Reading the Interface of a Nanobody Against a Campylobacter Protein

The target is a DUF3791 domain-containing protein from Campylobacter sp., possibly one domain of a longer chain. Its site is a mostly helical surface, where nonpolar target residues such as Met22, Ile26, Ile30 and Phe62 lie alongside polar ones such as Asp23, Glu34, Thr45 and Tyr48.

Target sequence: MPLLLKLNFDIISLSFKMRKTMDEKISFCIFCIENTARSLGISGTKMYDKLEKSGLIDDYIFAHYDTLHTQSKEYIINDIKNALEAKGVR

Starting nanobody: EVQLVESGGGLVQPGGSLRLSCAASDYTFDIAYMGWYRQAPGKGREFVAAILPSGLPLYADSVKGRFTISRDNSKNTVYLQMNSLRAEDTAVYYCAARLFGDYSKRYWGQGTQVTVSS

Structure prediction before any mutation:
């Protein structure tokens, strides 16, 4: 029974951690969109459309949140611009 | 200036269902997301679900498989279908929105009570 109790505690702890992380991931995603949009002189909606069509919302910003959110704003903006260029998005 | 109007809360038995609605009104803004948070007595406000402009839904693990968020693209209205409700889902549910151009600010509805009790 100690193993099952330990597993239940780990599941509860992970669930709580994911709730906090999801809100933080959403906030970080908006931060990325707004700052890259500002750098390119386009609207946030247009920036979102570019990133969504290129797969960078889900497959990049959310998928690599743990690494990206610790980087500088300038690093993040440049990295997103480079990723868009690599996918042929102007 | 964005106003969020919630509806659909109420009292329901365990295992029951409710559907919440949130309409954004008086808007000319670029909505970055709309979503739902909840606050149970004695606890902090927690994320439940959100929907991004593309329709991508995001869920807290505690509600996955039981709750479904959706959006009416023509009305800036989001819905939260809550199935298989449990006592621990009892909370005040708040609609929230964030806008492009002012991402530092989150807009909140007034909240709707959901009570799951036998």

All structures and binding effects here come from computation, not measurement. Numbering runs sequentially along each chain, without an antibody scheme. Each trial mutates the baseline, the best nanobody so far, mainly in its binding loops, CDR1, CDR2 and CDR3.

Trial 1. What follows from mutating proline 53 to serine, proline 57 to arginine and tyrosine 103 to aspartate? In CDR2, Pro53 rests on target Tyr48 and Pro57 makes no lasting contact. In CDR3, Tyr103 lies against target Ile30, Phe31 and Glu34.

Prediction: The combination is computed to be unfavorable, and the starting design remains the baseline. No reliable pose emerges. Aspartate might repel target Glu34, but its effect is not isolated.

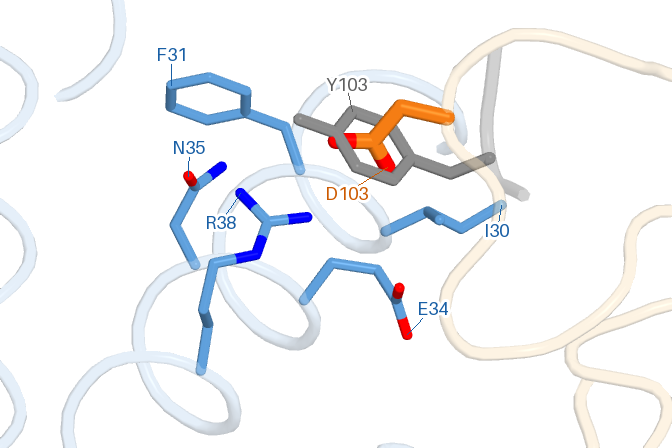
Tyrosine 103 to aspartate, overlaid on the baseline pose near target Ile30, Phe31 and Glu34, with the old side chain gray, the new one orange and target residues blue. These views use one predicted model apiece and draw its polar contacts as dashes; the discussion ignores those that don't recur across predictions.

Trial 2. CDR2 Tyr59 only grazes target Met22. How does tyrosine 59 to isoleucine fare?

Prediction: It is computed to be unfavorable and is dropped. The variant cannot be placed with confidence, which so faint a contact does not explain.

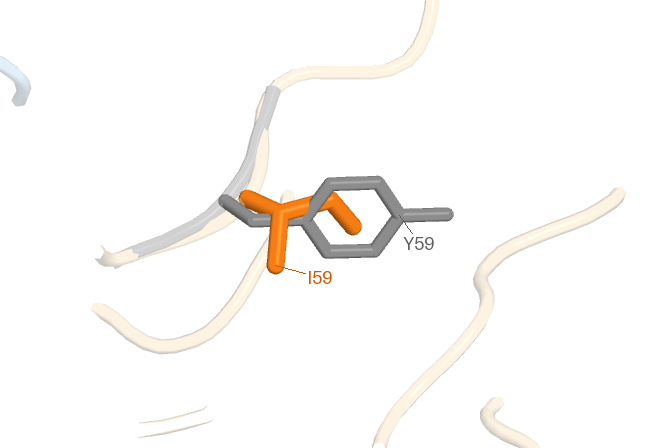
Tyrosine 59 to isoleucine, overlaid on the baseline pose, with no target residue close enough to draw.

Trial 3. The backbone of CDR3 Gly101 hydrogen-bonds to target Glu34. What does glycine 101 to asparagine do?

Prediction: In this baseline, the mutation is computed to be unfavorable and is not kept. The pose is uncertain, leaving the cause unclear, since asparagine can in principle make the same backbone bond.

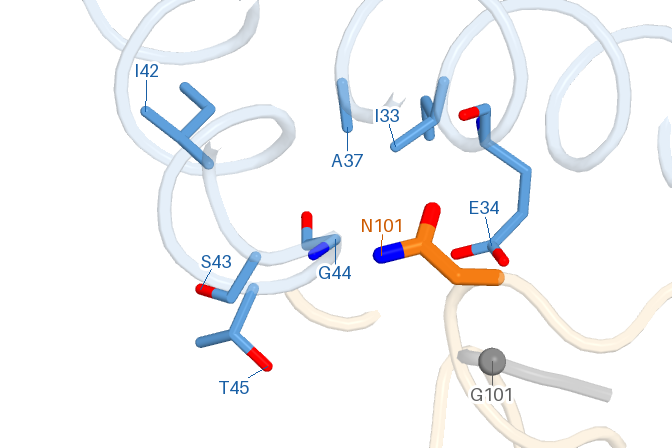
Glycine 101 to asparagine, overlaid on the baseline pose near target Ile33, Glu34 and Gly44.

Trial 4. What about aspartate 30 to leucine, proline 53 to leucine and tyrosine 103 to lysine? CDR1 Asp30 hydrogen-bonds to target Thr45, Pro53 meets target Tyr48, and Tyr103 covers target Ile30, Phe31 and Glu34.

Prediction: The set is computed to be about neutral, so the baseline stands. The nanobody docks differently: its Leu30 and Lys103 have no steady partners, and its Leu53 brushes target Asp79. A similar outcome therefore need not mean a similar interface.

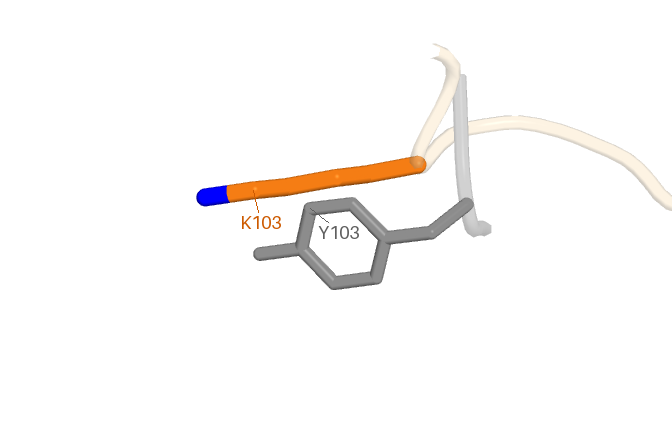
Tyrosine 103 to lysine, with the old binder overlaid on the new pose and no target residue close enough to draw.

Trial 5. What comes of proline 53 to histidine, glycine 55 to threonine and tyrosine 103 to serine? Pro53 touches target Tyr48, CDR2 Gly55 has no regular partner, and Tyr103 leans on target Ile30, Phe31 and Glu34.

Prediction: Computed to be strongly favorable, this trio becomes the baseline. His53 keeps the contact with target Tyr48 and hydrogen-bonds to target Thr45. Thr55 and the backbones of nanobody Leu52 and Leu56 all bond to target Tyr48, while nanobody Ser54 loses its contacts. Ser103 bonds to target Glu34. The richer hydrogen bonding plausibly explains the gain, though no single mutation can claim it.

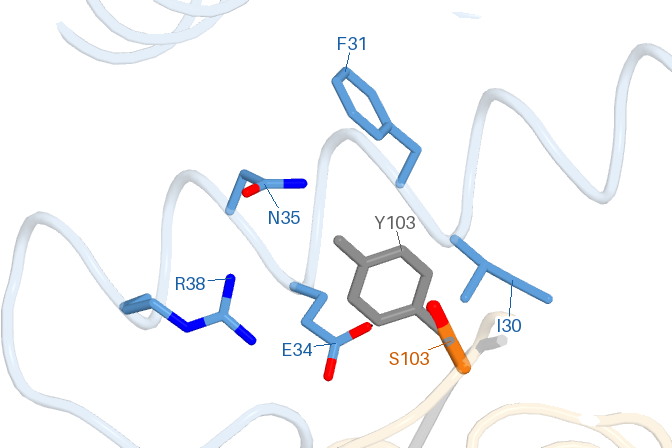
Tyrosine 103 to serine, beside target Ile30, Phe31 and Glu34.

Trial 6. CDR1 Ala32 sits against target Ile30. What is the effect of alanine 32 to isoleucine?

Prediction: The effect is computed to be unfavorable, and alanine stays. Isoleucine reaches both Ile30 and Ile33 of the target, so added contact is not enough. The branched side chain may crowd this spot.

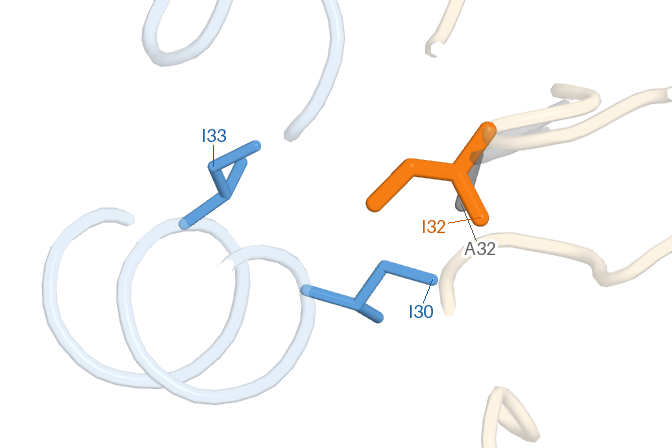
Alanine 32 to isoleucine, beside target Ile30 and Ile33.

Trial 7. Nanobody Asp30 now hydrogen-bonds to target Thr45 and the backbone of target Gly44 and Thr45. How does aspartate 30 to tyrosine compare?

Prediction: Tyrosine is computed to be unfavorable and is discarded. It rests on target Thr45 without those bonds, and nanobody His53 loses its bond to that threonine too. A compact carboxylate probably suits these hydrogen-bond donors better than a ring does.

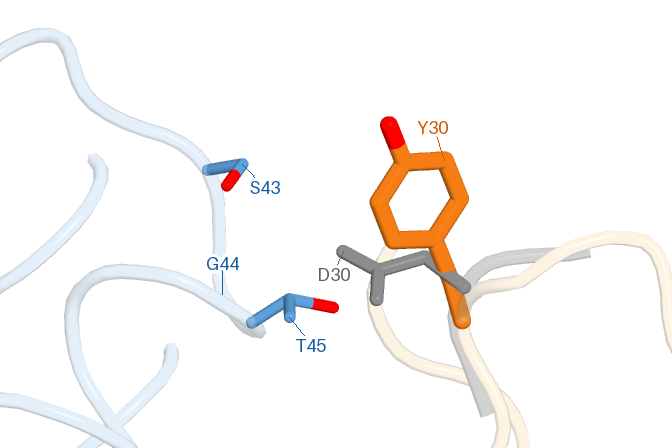
Aspartate 30 to tyrosine, beside target Ser43, Gly44 and Thr45.

Trial 8. CDR3 Asp102 bonds to target Glu34 through its backbone. What happens with aspartate 102 to glutamate?

Prediction: The swap is computed to be essentially neutral, and aspartate remains. The backbone bond persists and the charge is unchanged, which likely explains the similar result.

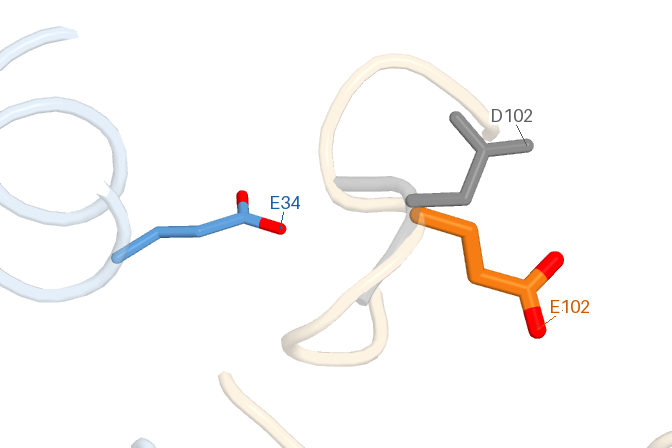
Aspartate 102 to glutamate, beside target Glu34.

Trial 9. CDR1 Tyr33 lies across target Ile26 and Ile30. Where does tyrosine 33 to threonine lead?

Prediction: This mutation is computed to be favorable and joins the baseline. Threonine touches only target Ile30. Contacts alone do not explain the gain, but a smaller side chain may fit more comfortably against the helix.

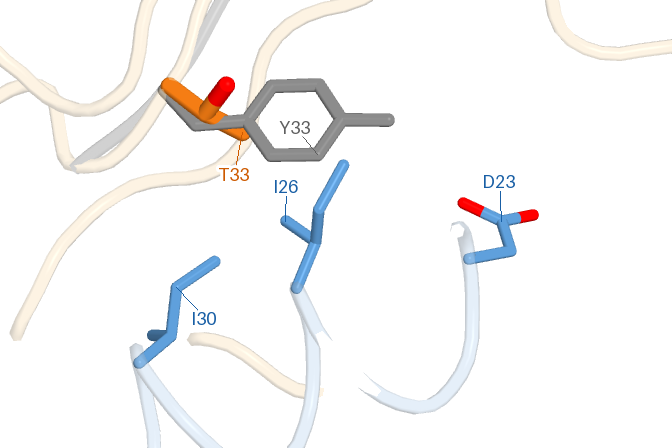
Tyrosine 33 to threonine, beside target Asp23, Ile26 and Ile30.

Trial 10. How do aspartate 30 to tyrosine, leucine 56 to isoleucine and leucine 99 to valine fare together? Asp30 bonds to target Gly44 and Thr45, CDR2 Leu56 nestles against target Ile57, Asp58 and Phe62, and CDR3 Leu99 skims target Glu34.

Prediction: They are computed to be strongly unfavorable, and none is kept. Tyr30 hardly reaches target Thr45, Ile56 shifts to target Tyr48, Glu52 and Ile57, and Val99 still skims target Glu34. Nanobody Asp102 loses its backbone bond. Tyr30 probably contributes, given trial 7, and altered CDR2 packing may add to the cost.

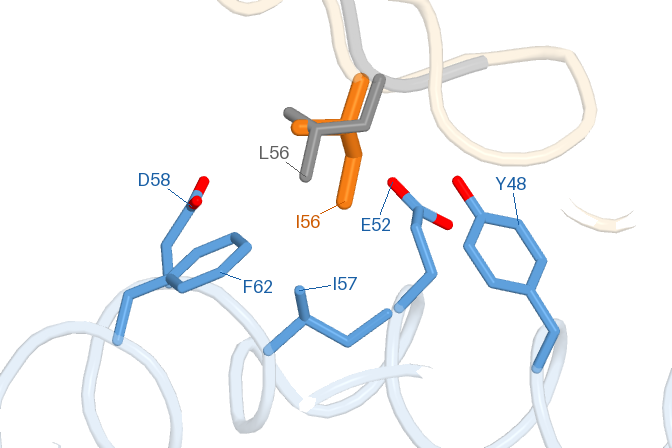
Leucine 56 to isoleucine, among target Tyr48, Glu52, Ile57, Asp58 and Phe62.

Trial 11. What results from threonine 33 to tyrosine, histidine 53 to serine and serine 103 to glycine? Thr33 touches target Ile30, His53 rests on target Thr45 and Tyr48, and Ser103 bonds to target Glu34.

Prediction: The result is computed to be unfavorable, leaving the baseline intact. Tyr33 meets only target Ile26, Ser53 keeps only target Tyr48, and both Gly103 and nanobody Asp102 lack the former bonds to target Glu34. Undoing trial 9 and weakening these contacts may both matter.

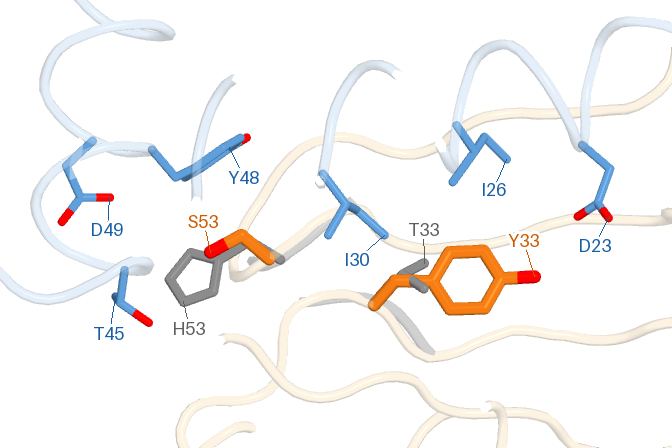
Histidine 53 to serine and threonine 33 to tyrosine, near target Ile26, Ile30, Thr45 and Tyr48.

Trial 12. What about threonine 55 to asparagine, leucine 58 to tyrosine and phenylalanine 100 to histidine? Thr55 bonds to target Tyr48, CDR2 Leu58 contacts target Met22, Ile26 and Phe62, and CDR3 Phe100 covers target Ile30, Ile33 and Gly44.

Prediction: This set is computed to be highly unfavorable and is set aside. No dependable pose is found. More polar side chains may suit the two nonpolar patches poorly, though the three effects cannot be separated.

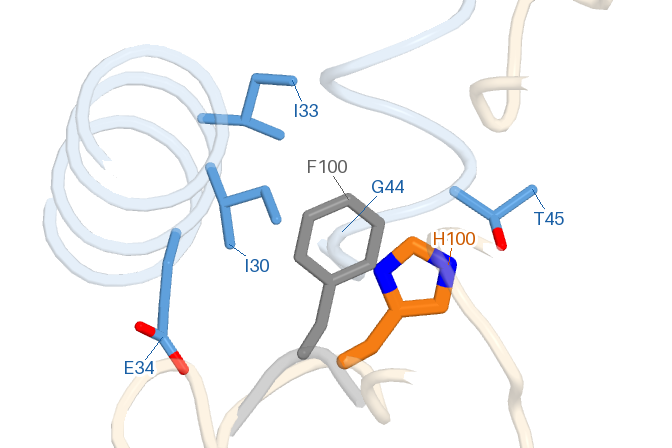
Phenylalanine 100 to histidine, overlaid on the baseline pose near target Ile30, Ile33 and Gly44.

Trial 13. What do aspartate 30 to serine, histidine 53 to tryptophan and serine 103 to proline do? The existing residues bond to target Gly44 and Thr45, rest on target Thr45 and Tyr48, and bond to target Glu34, respectively.

Prediction: The baseline holds, as the variant is computed to be strongly unfavorable. Its placement is uncertain. Proline has neither a hydroxyl nor a backbone NH to offer target Glu34, one possible cause among several.

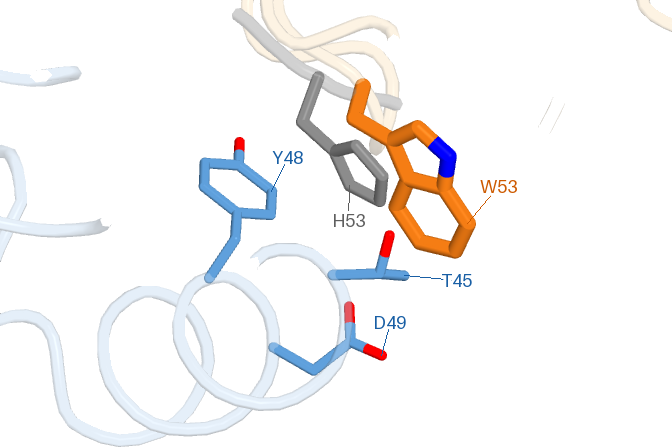
Histidine 53 to tryptophan, beside target Thr45, Tyr48 and Asp49.

Trial 14. How do phenylalanine 29 to glycine, threonine 33 to valine and glycine 101 to asparagine compare? CDR1 Phe29 has no stable target contact, Thr33 touches target Ile30, and Gly101 bonds through its backbone to target Glu34.

Prediction: Together they are computed to be favorable, and all enter the baseline. Gly29 makes no steady contact, Val33 touches target Ile26 and Ile30, and Asn101 keeps the backbone bond. Nanobody Leu52 gains target Ile57, although nanobody Asp30 and Asp102 lose bonds to target Gly44 and Glu34, respectively. Nonpolar valine plausibly suits the isoleucines, but its share is unknown. Asn101 fared poorly in trial 3, so its effect may depend on the surrounding sequence.

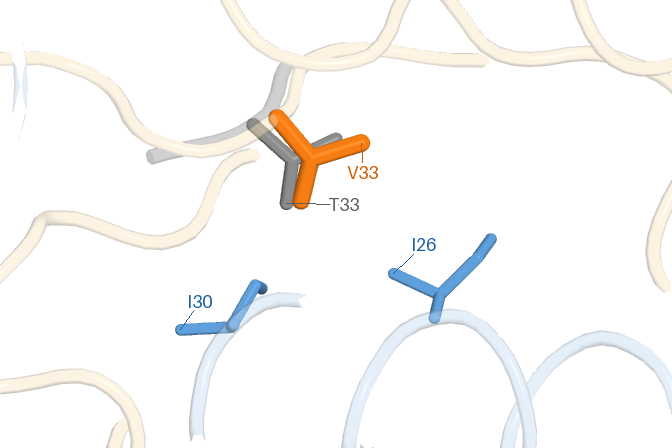
Threonine 33 to valine, beside target Ile26 and Ile30.

Trial 15. What follows from leucine 58 to tryptophan, phenylalanine 100 to tyrosine and serine 103 to glycine? Leu58 meets target Met22, Ile26 and Phe62, Phe100 meets target Ile30, Ile33 and Gly44, and Ser103 bonds to target Glu34.

Prediction: The changes are computed to be unfavorable and are not adopted. Tyr100 keeps the same partners, but Trp58 loses target Phe62 and Gly103 forms no bond. Nanobody Val33, Tyr37 and Phe47 lose packing on target Ile26, Asp23 and Met22, respectively, suggesting that bulky tryptophan nudges this face away.

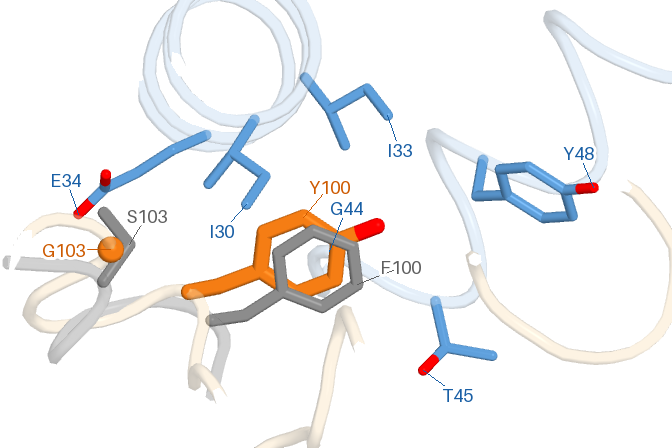
Phenylalanine 100 to tyrosine and serine 103 to glycine, near target Ile30, Ile33, Glu34 and Gly44.

Trial 16. What comes of alanine 50 to glutamine, aspartate 102 to threonine and arginine 106 to threonine? CDR2 Ala50 grazes target Ile26, Asp102 grazes target Glu34, and CDR3 Arg106 forms a salt bridge with target Asp23.

Prediction: Computed to be strongly unfavorable, these mutations are dropped. No trustworthy pose appears. Losing the salt bridge and placing glutamine beside a nonpolar residue are plausible causes, neither tested alone.

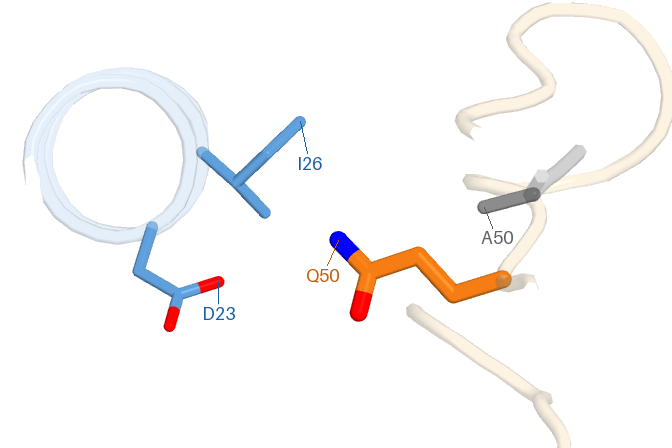
Alanine 50 to glutamine, beside target Asp23 and Ile26.

The best design is the trial 14 nanobody, carrying Gly29, Val33, His53, Thr55, Asn101 and Ser103. It is computed to be far more favorable than the start, with a confidently modelled interface.

Final nanobody: EVQLVESGGGLVQPGGSLRLSCAASDYTGDIAVMGWYRQAPGKGREFVAAILHSTLPLYADSVKGRFTISRDNSKNTVYLQMNSLRAEDTAVYYCAARLFNDSSKRYWGQGTQVTVSS

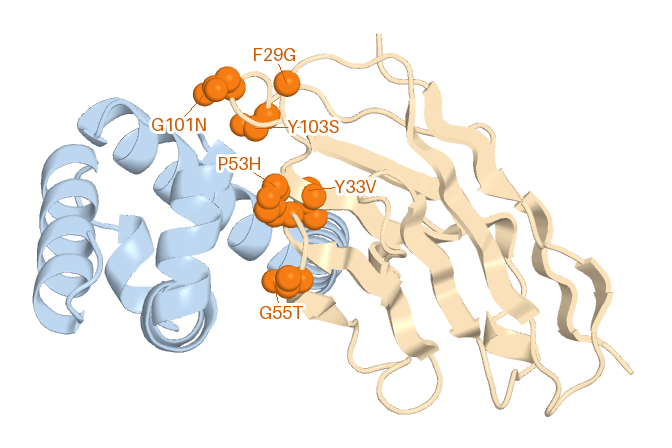
The whole final complex, with the target pale blue, the nanobody pale orange and side chains that differ from the start as orange spheres.

For this target, the predictions favor closely fitted nonpolar contacts bordered by hydrogen bonds. Small nanobody side chains, alanine at 32 and valine or threonine at 33, suit target Ile30, with Phe100 alongside. Nanobody Phe47, Leu56 and Leu58 cover the patch around target Met22, Ile26, Ile57 and Phe62.

Around these, the favored design places Asp30 at target Thr45, His53, Thr55 and the CDR2 backbone at target Tyr48, and Ser103 and the Asn101 backbone at target Glu34. Nanobody Arg98 bonds to target Ser27, while Tyr37 and Arg106 hold target Asp23. Many of these preferences rest on contacts or grouped mutations rather than isolated tests.

The predictions most clearly disfavor tyrosine at nanobody position 30 or 33 and isoleucine at 32 or 59. More tentatively, they argue against a large ring at 58, removing the hydroxyl of Ser103, or giving up the Arg106 salt bridge.